# Mutating a Minibinder Against Human C1q-Related Factor

The target is the C1q domain of human C1q-related factor.

Target sequence: TTVPRVAFYAGLKNPHEGYEVLKFDDVVTNLGNNYDAASGKFTCNIPGTYFFTYHVLMRGGDGTSMWADLCKNGQVRASAIAQDADQNYDYASNSVILHLDAGDEVFIKLDGGKAHGGNSNKYSTFSGFIIYSD

Starting binder sequence: SSEAAKRAKFERIMDDFLRKFRRFARQAEAAGQTREEIAEILRQRAELNRQVLERLGLDAEEGMRRIMALIEELLQ

Folding the sequences together gives this model.
């Protein structure tokens, strides 16, 4: 094969609040077994260029926000905000292309606010795949 | 009135924004990030706050002045 089989797709069953890594625990796809539901982290084994995307549904109160950040090794590489202004749900979402070396970790961190749990409905998702290996 | 309600909403949203920025800054500094690194991240985040205020029809110009003043304060 010319391109390794590395891809994952996970939803969020359980709600999260505050300042924590979002543990997308509804794993649907995990080719290469690089995504760990217990930690909520993708760990790179094959160095290369990767695509990641996430969508987090906010469950909040009027006038509050939810920040969802995509982090590489704990450093923010993309941010998204959702805002509850009128007792409504909103989404925080973003997509990135990142170069990763073996051992690099990618995860979504909640930086304030409330992420809605969707059971098996896939309201919130985290996905990624390798585009090119080094 | 409609104007009073709009002002109250603006103030609640801004209070939430500023509290989260201050908390982010405190946590990042405690984790060893420099104030310059923190300010750069906050400036990037501020653009998202501007877009939210504009989408809601709120005073984004005033909101951004307050956010930028906070970022400047953190650099002092």
């Amino acid at each position: 094969t010319t391109v390794p089989r590395v891809a994952f797709y996970a939803g969020l069953k359980n709600p999260h609040e505050g300042y924590e890594v979002l543990k997308f625990d509804d794993v649907v796809t995990n080719l290469g077994n690089n995504y760990d539901a217990a930690s909520g982290k993708f760990t790179c084994n094959i160095p290369g260029t990767y695509f990641f995307t996430y969508h987090v549904l906010m469950r909040g109160g009027d006038g509050t926000s939810m920040w969802a950040d995509l982090c590489k090794n704990g450093q923010v590489r993309a941010s998204a905000i959702a805002q509850d202004a009128d007792q409504n749900y909103d989404y925080a979402s973003n997509s990135v292309i990142l170069h990763l070396d073996a051992g690099d970790e990618v995860f979504i961190k909640l930086d304030g606010g409330k992420a809605h749990g969707g059971n098996s409905n896939k309201y919130s998702t985290f996905s990624g795949f390798i585009i090119y290996s080094d | 009135s409609s104007e009073a309600a709009k002002r109250a909403k603006f103030e609640r949203i801004m209070d939430d924004f500023l509290r989260k920025f201050r908390r982010f800054a405190r946590q990042a500094e405690a984790a060893g990030q420099t104030r310059e690194e923190i300010a750069e991240i906050l400036r990037q985040r501020a653009e998202l706050n501007r877009q939210v205020l504009e989408r809601l029809g709120l005073d984004a110009e005033e909101g951004m002045r307050r956010i930028m003043a906070l970022i400047e304060e953190l650099l002092q």

All structures and binding outcomes here are computed predictions, and none has been measured.

## Trial 1

What happens when the starting binder takes F to L at position 24 in helix 1 and L to F at position 56 in helix 2?

Result: Predicted binding is reduced. In the parent, the best design so far, F24 grazes target D111 and L56 rests against target A85. The variant cannot be placed reliably on the target, and neither mutation can be singled out. Both are dropped.

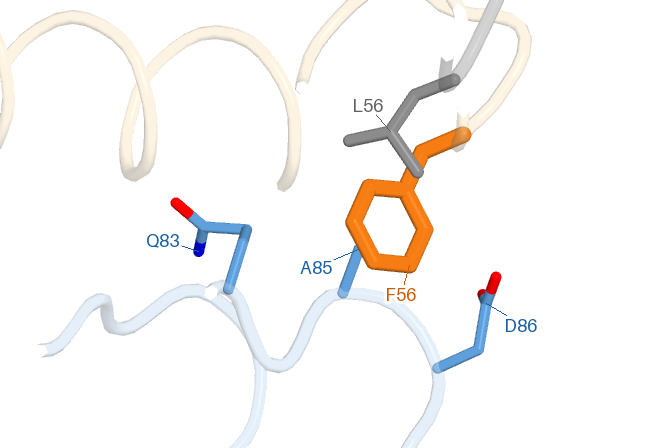
L to F at position 56 is shown near target Q83, A85 and D86, with the old side chain gray, the new one orange and target residues blue. In every panel, a dashed line is a polar contact in that particular model; the description keeps to bonds found in a majority of the models.

## Trial 2

How does D to R at position 16, in helix 1, affect the binder?

Result: This mutation is expected to reduce affinity, so D16 stays. The aspartate sits against target T64 and hydrogen bonds to the backbone and side chain of target S65. Arginine is long, positive and a hydrogen bond donor, so it probably cannot replace a short acceptor. No dependable binding arrangement emerges for it.

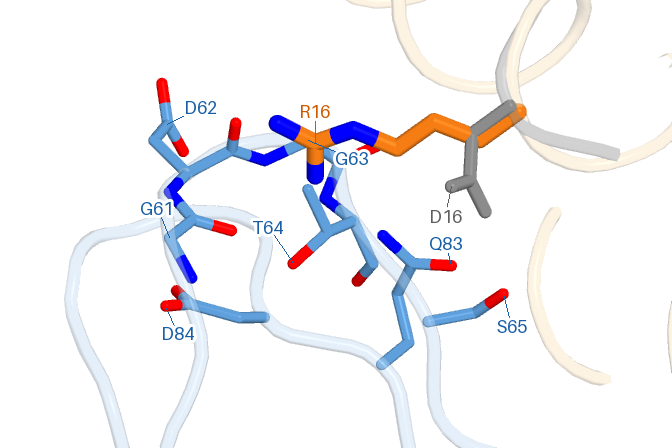
D to R at position 16 is overlaid on the parent's pose, near target G63, T64 and S65.

## Trial 3

What follows from I to R at position 13 in helix 1, together with R to A at position 45 in helix 2?

Result: Predicted binding is reduced, and the parent stands. Binder I13 touches target G63 and Q83, while binder R45 lies against target W67 and forms salt bridges with target D69 and D111. Alanine cannot pair with those acids, a plausible cost, but the variant's placement is uncertain and the new arginine may also contribute.

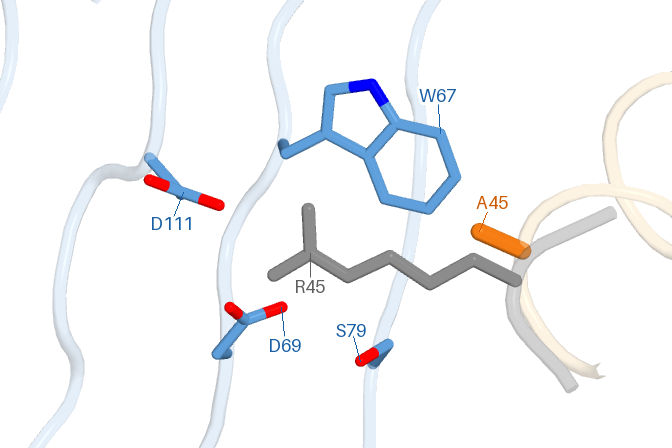
R to A at position 45 is overlaid on the parent's pose, with target W67, D69, S79 and D111.

## Trial 4

How does the binder respond to R to L at position 45 and L to P at position 48, both in helix 2?

Result: The pair is expected to reduce affinity and is discarded. Leucine lacks the charge that binder R45 offers target D69 and D111. Proline may distort the helix where binder L48 meets target W67, S79, A80 and I81. Either could explain why no reliable complex is modelled.

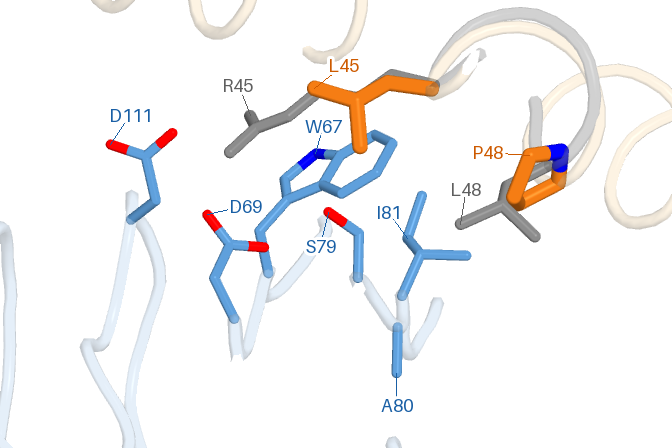
R to L at position 45 and L to P at position 48 are overlaid on the parent's pose, near target W67, D69, I81 and D111.

## Trial 5

What is the effect of F to V at both positions 21 and 24 in helix 1?

Result: Predicted binding is reduced, so both phenylalanines remain. Binder F21 leans on target W67, and binder F24 just reaches target D111. Valine is shorter and less suited to helices, so lost reach or a less stable helix may be responsible. The variant's docking is too uncertain to tell.

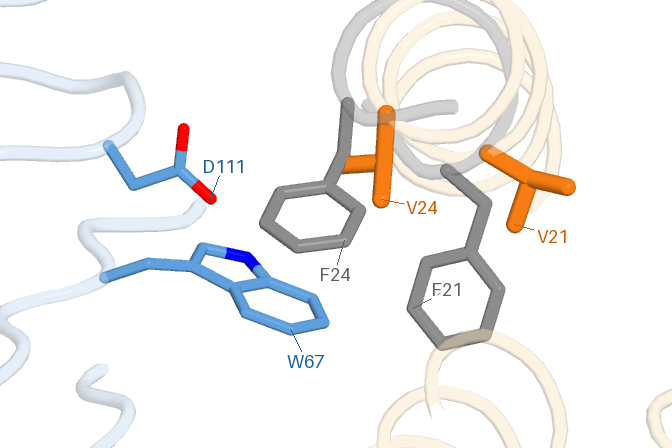
F to V at positions 21 and 24 is shown with target W67 and D111.

## Trial 6

What comes of pairing D to M at position 16 in helix 1 with R to Y at position 55 in helix 2?

Result: These mutations are expected to reduce affinity, and neither is kept. Methionine cannot reproduce the aspartate's hydrogen bonds to target S65, and neutral tyrosine cannot keep the arginine's salt bridge to target D90. The variant finds no convincing fit, perhaps through either loss or both.

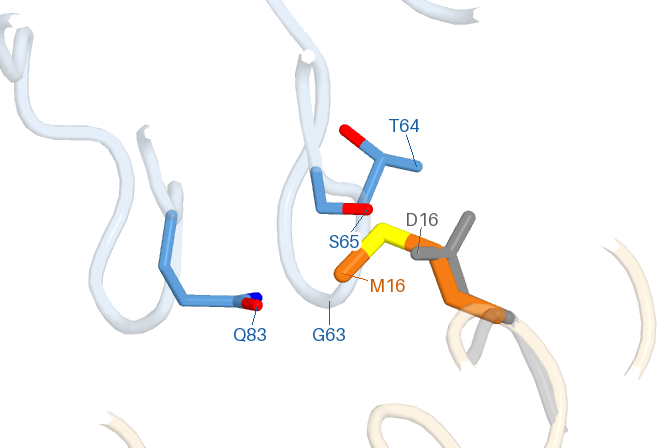
D to M at position 16 is overlaid on the parent's pose, beside target G63, T64, S65 and Q83.

## Trial 7

What does Q to R at position 51, in helix 2, do?

Result: Predicted binding is improved, and this variant becomes the parent. Neither side chain holds a steady contact with the target, so the effect seems indirect. Binder R55 gains a hydrogen bond to the backbone of target Q83, and binder L56 now touches target D86, while binder R12 loses its salt bridge to target D62. Extra positive charge might suit the acidic surface around target D86 and D90.

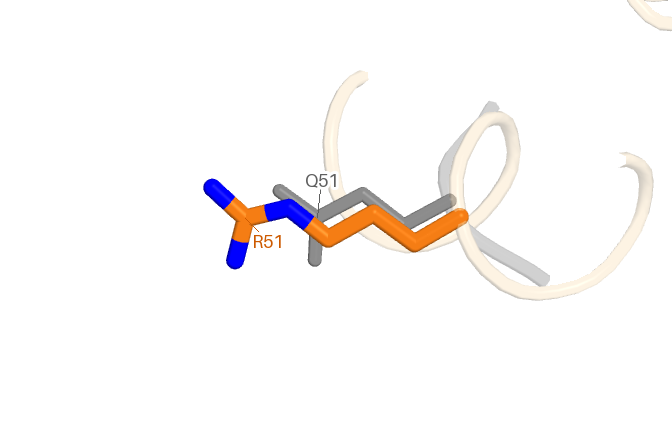
Q to R at position 51 is shown, with no target residue near enough to draw.

## Trial 8

How does L to Y at position 56, in helix 2, fare?

Result: It is expected to reduce affinity sharply, and the parent keeps L56. That leucine nestles against target A85 and D86. A larger, rigid ring may fit poorly in this parent, although no trustworthy complex is available to show a clash.

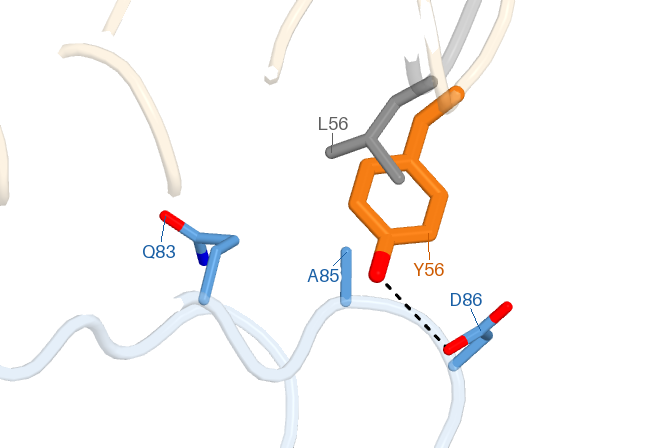
L to Y at position 56 appears beside target Q83, A85 and D86.

## Trial 9

What happens with K to Y at position 9 in helix 1 and N to V at position 49 in helix 2?

Result: Predicted binding is reduced, and both are dropped. Binder K9 only brushes target A85, whereas the tyrosine contacts target G63 and A85 and hydrogen bonds to target D62 and the D84 backbone. Binder position 49 touches target W67 either way.

Elsewhere, binder I13 and F17 gain packing, but binder L48, R55 and L56 lose contact with target A80, the Q83 backbone and D86, respectively. The losses along helix 2 may outweigh the gains along helix 1.

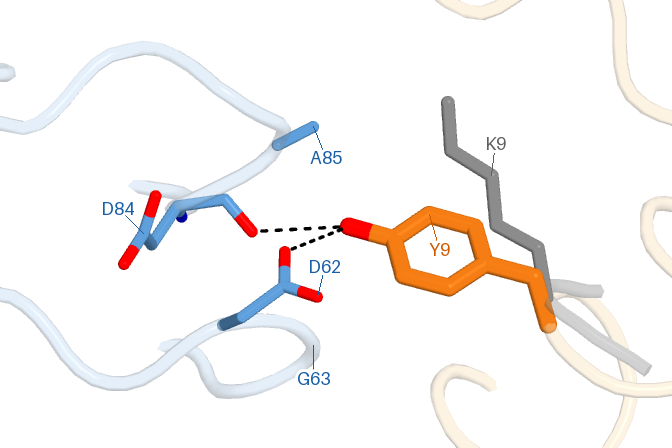
K to Y at position 9 is shown among target D62, G63, D84 and A85.

## Trial 10

What follows from F to W at position 17 in helix 1, combined with L to Y at position 56 in helix 2?

Result: The combination is expected to enhance affinity, and both mutations enter the parent. Binder W17 keeps the old contact with target I81 and adds packing and a hydrogen bond at target Q83, which suits a ring bearing an NH group. Binder Y56 retains contact with target A85 and D86, lies against target Q83 and hydrogen bonds to its backbone, a bond that binder R55 loses.

Since the same tyrosine fares badly alone in trial 8, its value appears to depend on W17. The tryptophan is not tested without it.

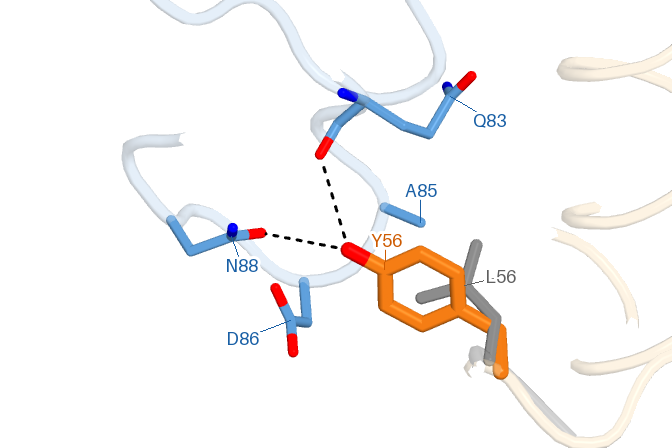
L to Y at position 56 is shown with target Q83, A85, D86 and N88.

## Trial 11

How does D to N at position 16, in helix 1, affect the design?

Result: Predicted binding is greatly reduced, so D16 is retained. Asparagine is nearly the same size, but it removes the charge and swaps an acceptor oxygen for a donor group. The model no longer settles on a reliable complex, suggesting that the hydrogen bonds to target S65 depend on a carboxylate.

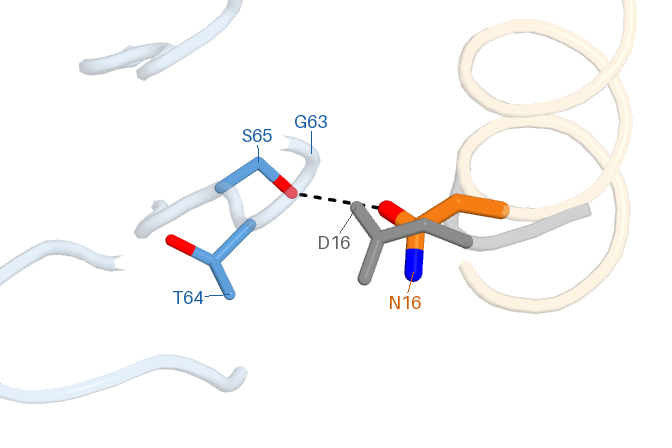
D to N at position 16 appears next to target G63, T64 and S65.

## Trial 12

What is the effect of K to G at position 20 in helix 1, plus R to Q at position 51 in helix 2?

Result: Together they are expected to reduce affinity substantially, and the parent stands. Binder K20 hydrogen bonds to the backbone and side chain of target S65 and touches target G112. Glycine makes no lasting contact and may loosen the helix, and binder D16 also loses its bond to the target S65 backbone. Position 51 still lacks a steady contact, but its mutation undoes trial 7, so glycine cannot take all the blame.

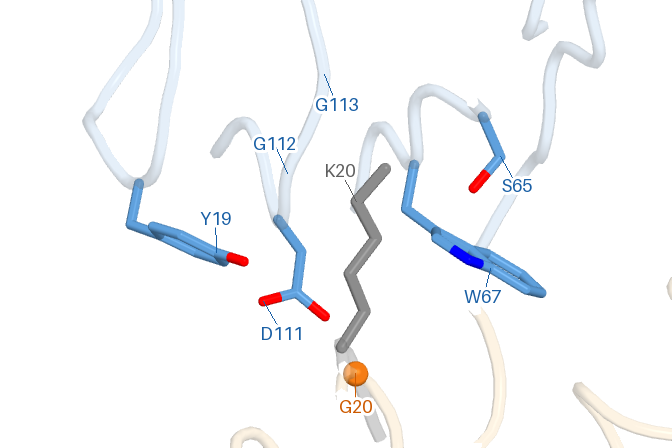
K to G at position 20 is shown near target S65, W67 and G112.

## Trial 13

How does the binder fare with W to F at position 17 and K to I at position 20, both in helix 1?

Result: Predicted binding is strongly reduced, and neither mutation is kept. The new side chains cannot supply the hydrogen bonds from binder W17 to target Q83 or from binder K20 to target S65. The variant also recreates the F17 and Y56 pairing of trial 8. Its placement is unreliable, and these possible causes cannot be separated.

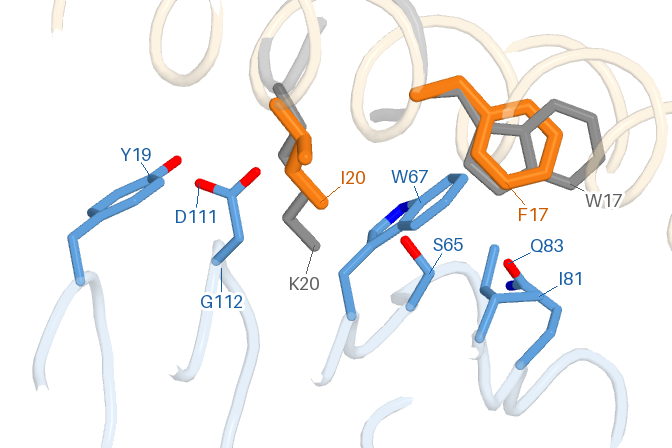
W to F at position 17 and K to I at position 20 appear with target S65, W67, I81, Q83 and G112.

## Trial 14

What comes of A to E at position 39 and L to M at position 48, both in helix 2?

Result: Predicted binding is improved, and both are carried forward. Position 39 has no stable target contact before or after. Binder M48 keeps the leucine's contacts with target S79, A80 and I81 but not W67. Elsewhere, target Q75 gains hydrogen bonds with the backbone of binder A31 and G32, and packing from binder Q33. A small shift in the binder's seating may explain this, though neither mutation can be credited alone.

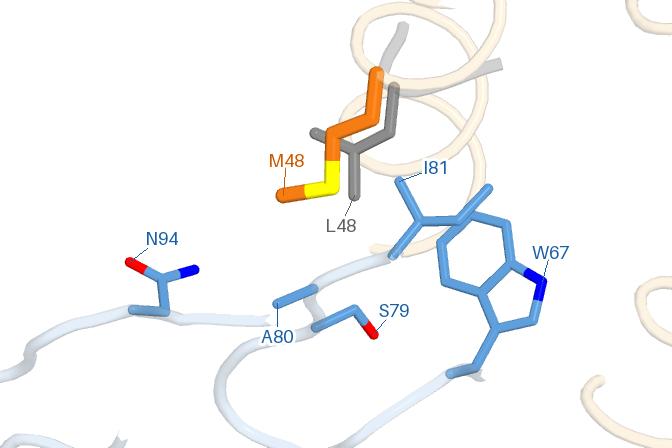
L to M at position 48 is shown beside target W67, S79, A80 and I81.

## Trial 15

What does M to A at position 48, in helix 2, do?

Result: Predicted binding is essentially unchanged, and the parent keeps M48. Methionine spans target S79, A80 and I81, whereas alanine only skims target I81. That packing therefore seems dispensable in this parent, at least when the replacement favors a helix.

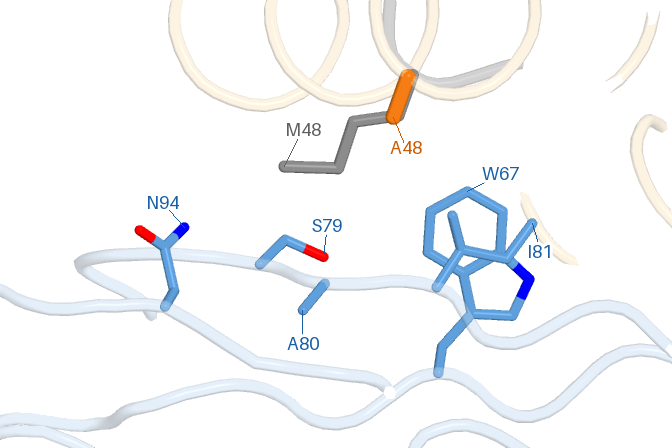
M to A at position 48 appears with target W67, S79, A80 and I81.

## Trial 16

What happens with D to A at position 15 and Q to E at position 27, both in helix 1?

Result: The pair is expected to enhance affinity and joins the parent. Neither position steadily touches the target before or after, so contacts do not explain the gain. Alanine favors helices more than aspartate does and might steady helix 1, but the mutations are not tested separately.

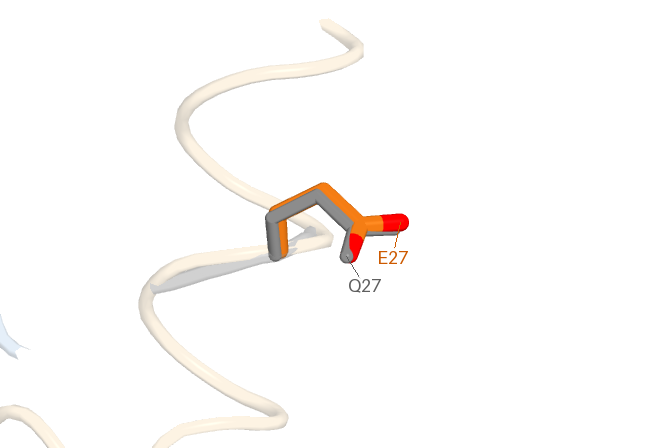
Q to E at position 27 is shown, with no target residue within drawing distance.

## Trial 17

How does the design respond to Q to S at position 33 in the loop and N to L at position 49 in helix 2?

Result: Predicted binding is greatly reduced, and both are rejected. Binder Q33 rests on target Q75 and hydrogen bonds to the backbone of target V76, while the shorter serine only hydrogen bonds to target Q75. Leucine loses the contact that binder N49 makes with target W67. Packing also shifts elsewhere, with binder I41 leaving target R77 and binder R45 leaving target S79. Either mutation might unsettle helix 2.

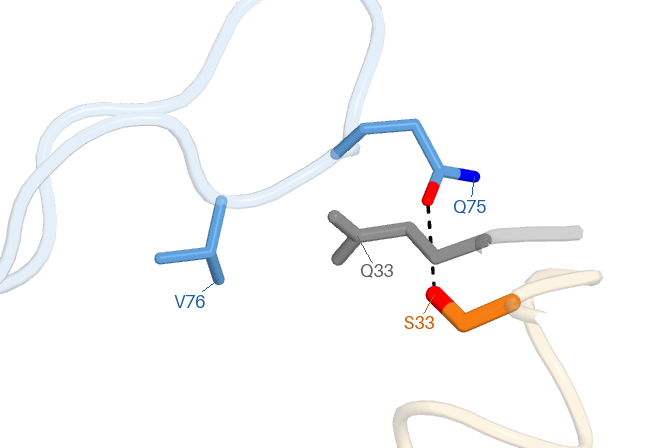
Q to S at position 33 is shown with target Q75 and V76.

## What this target wants from a binder

The best design comes from trial 16, and its predicted binding is greatly improved over the start, with a confidently modelled interface. Its new residues are A15, W17, E27, E39, M48, R51 and Y56.

Final binder sequence: SSEAAKRAKFERIMADWLRKFRRFAREAEAAGQTREEIEEILRQRAEMNRRVLERYGLDAEEGMRRIMALIEELLQ

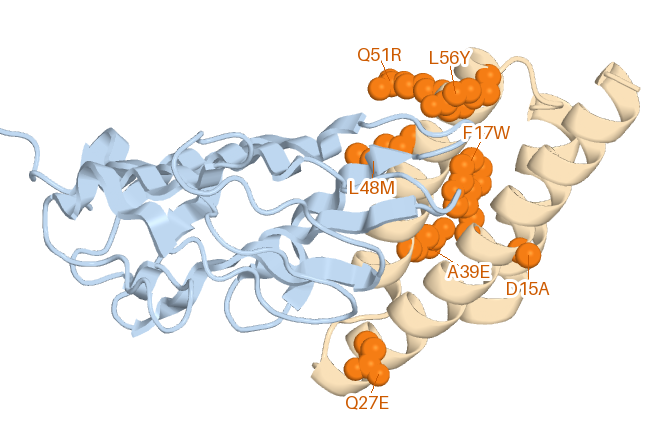
The whole final complex is shown with the target pale blue, the binder pale orange and side chains that differ from the start as orange spheres.

The predictions favor aspartate at binder position 16 and, less directly, lysine at 20, both hydrogen bonding to target S65. They also favor tryptophan at 17 paired with tyrosine at 56, aromatic residues that combine packing with hydrogen bonds around target Q83.

Other preferences rest on combined mutations and are less certain. These include arginine at binder position 45 for target D69 and D111, arginine at 55 for target D90, phenylalanine at 21 and asparagine at 49 against target W67, and glutamine at 33 reaching target Q75 and V76. Binder position 48 accepts methionine or alanine, and arginine at 51 improves predicted binding without a steady contact.

The predictions argue against replacing binder D16, even with asparagine, and against an aromatic residue at 56 while 17 is phenylalanine. Variants with proline or glycine in the contacting helices also fare poorly, and added contacts at one position do not guarantee better predicted binding.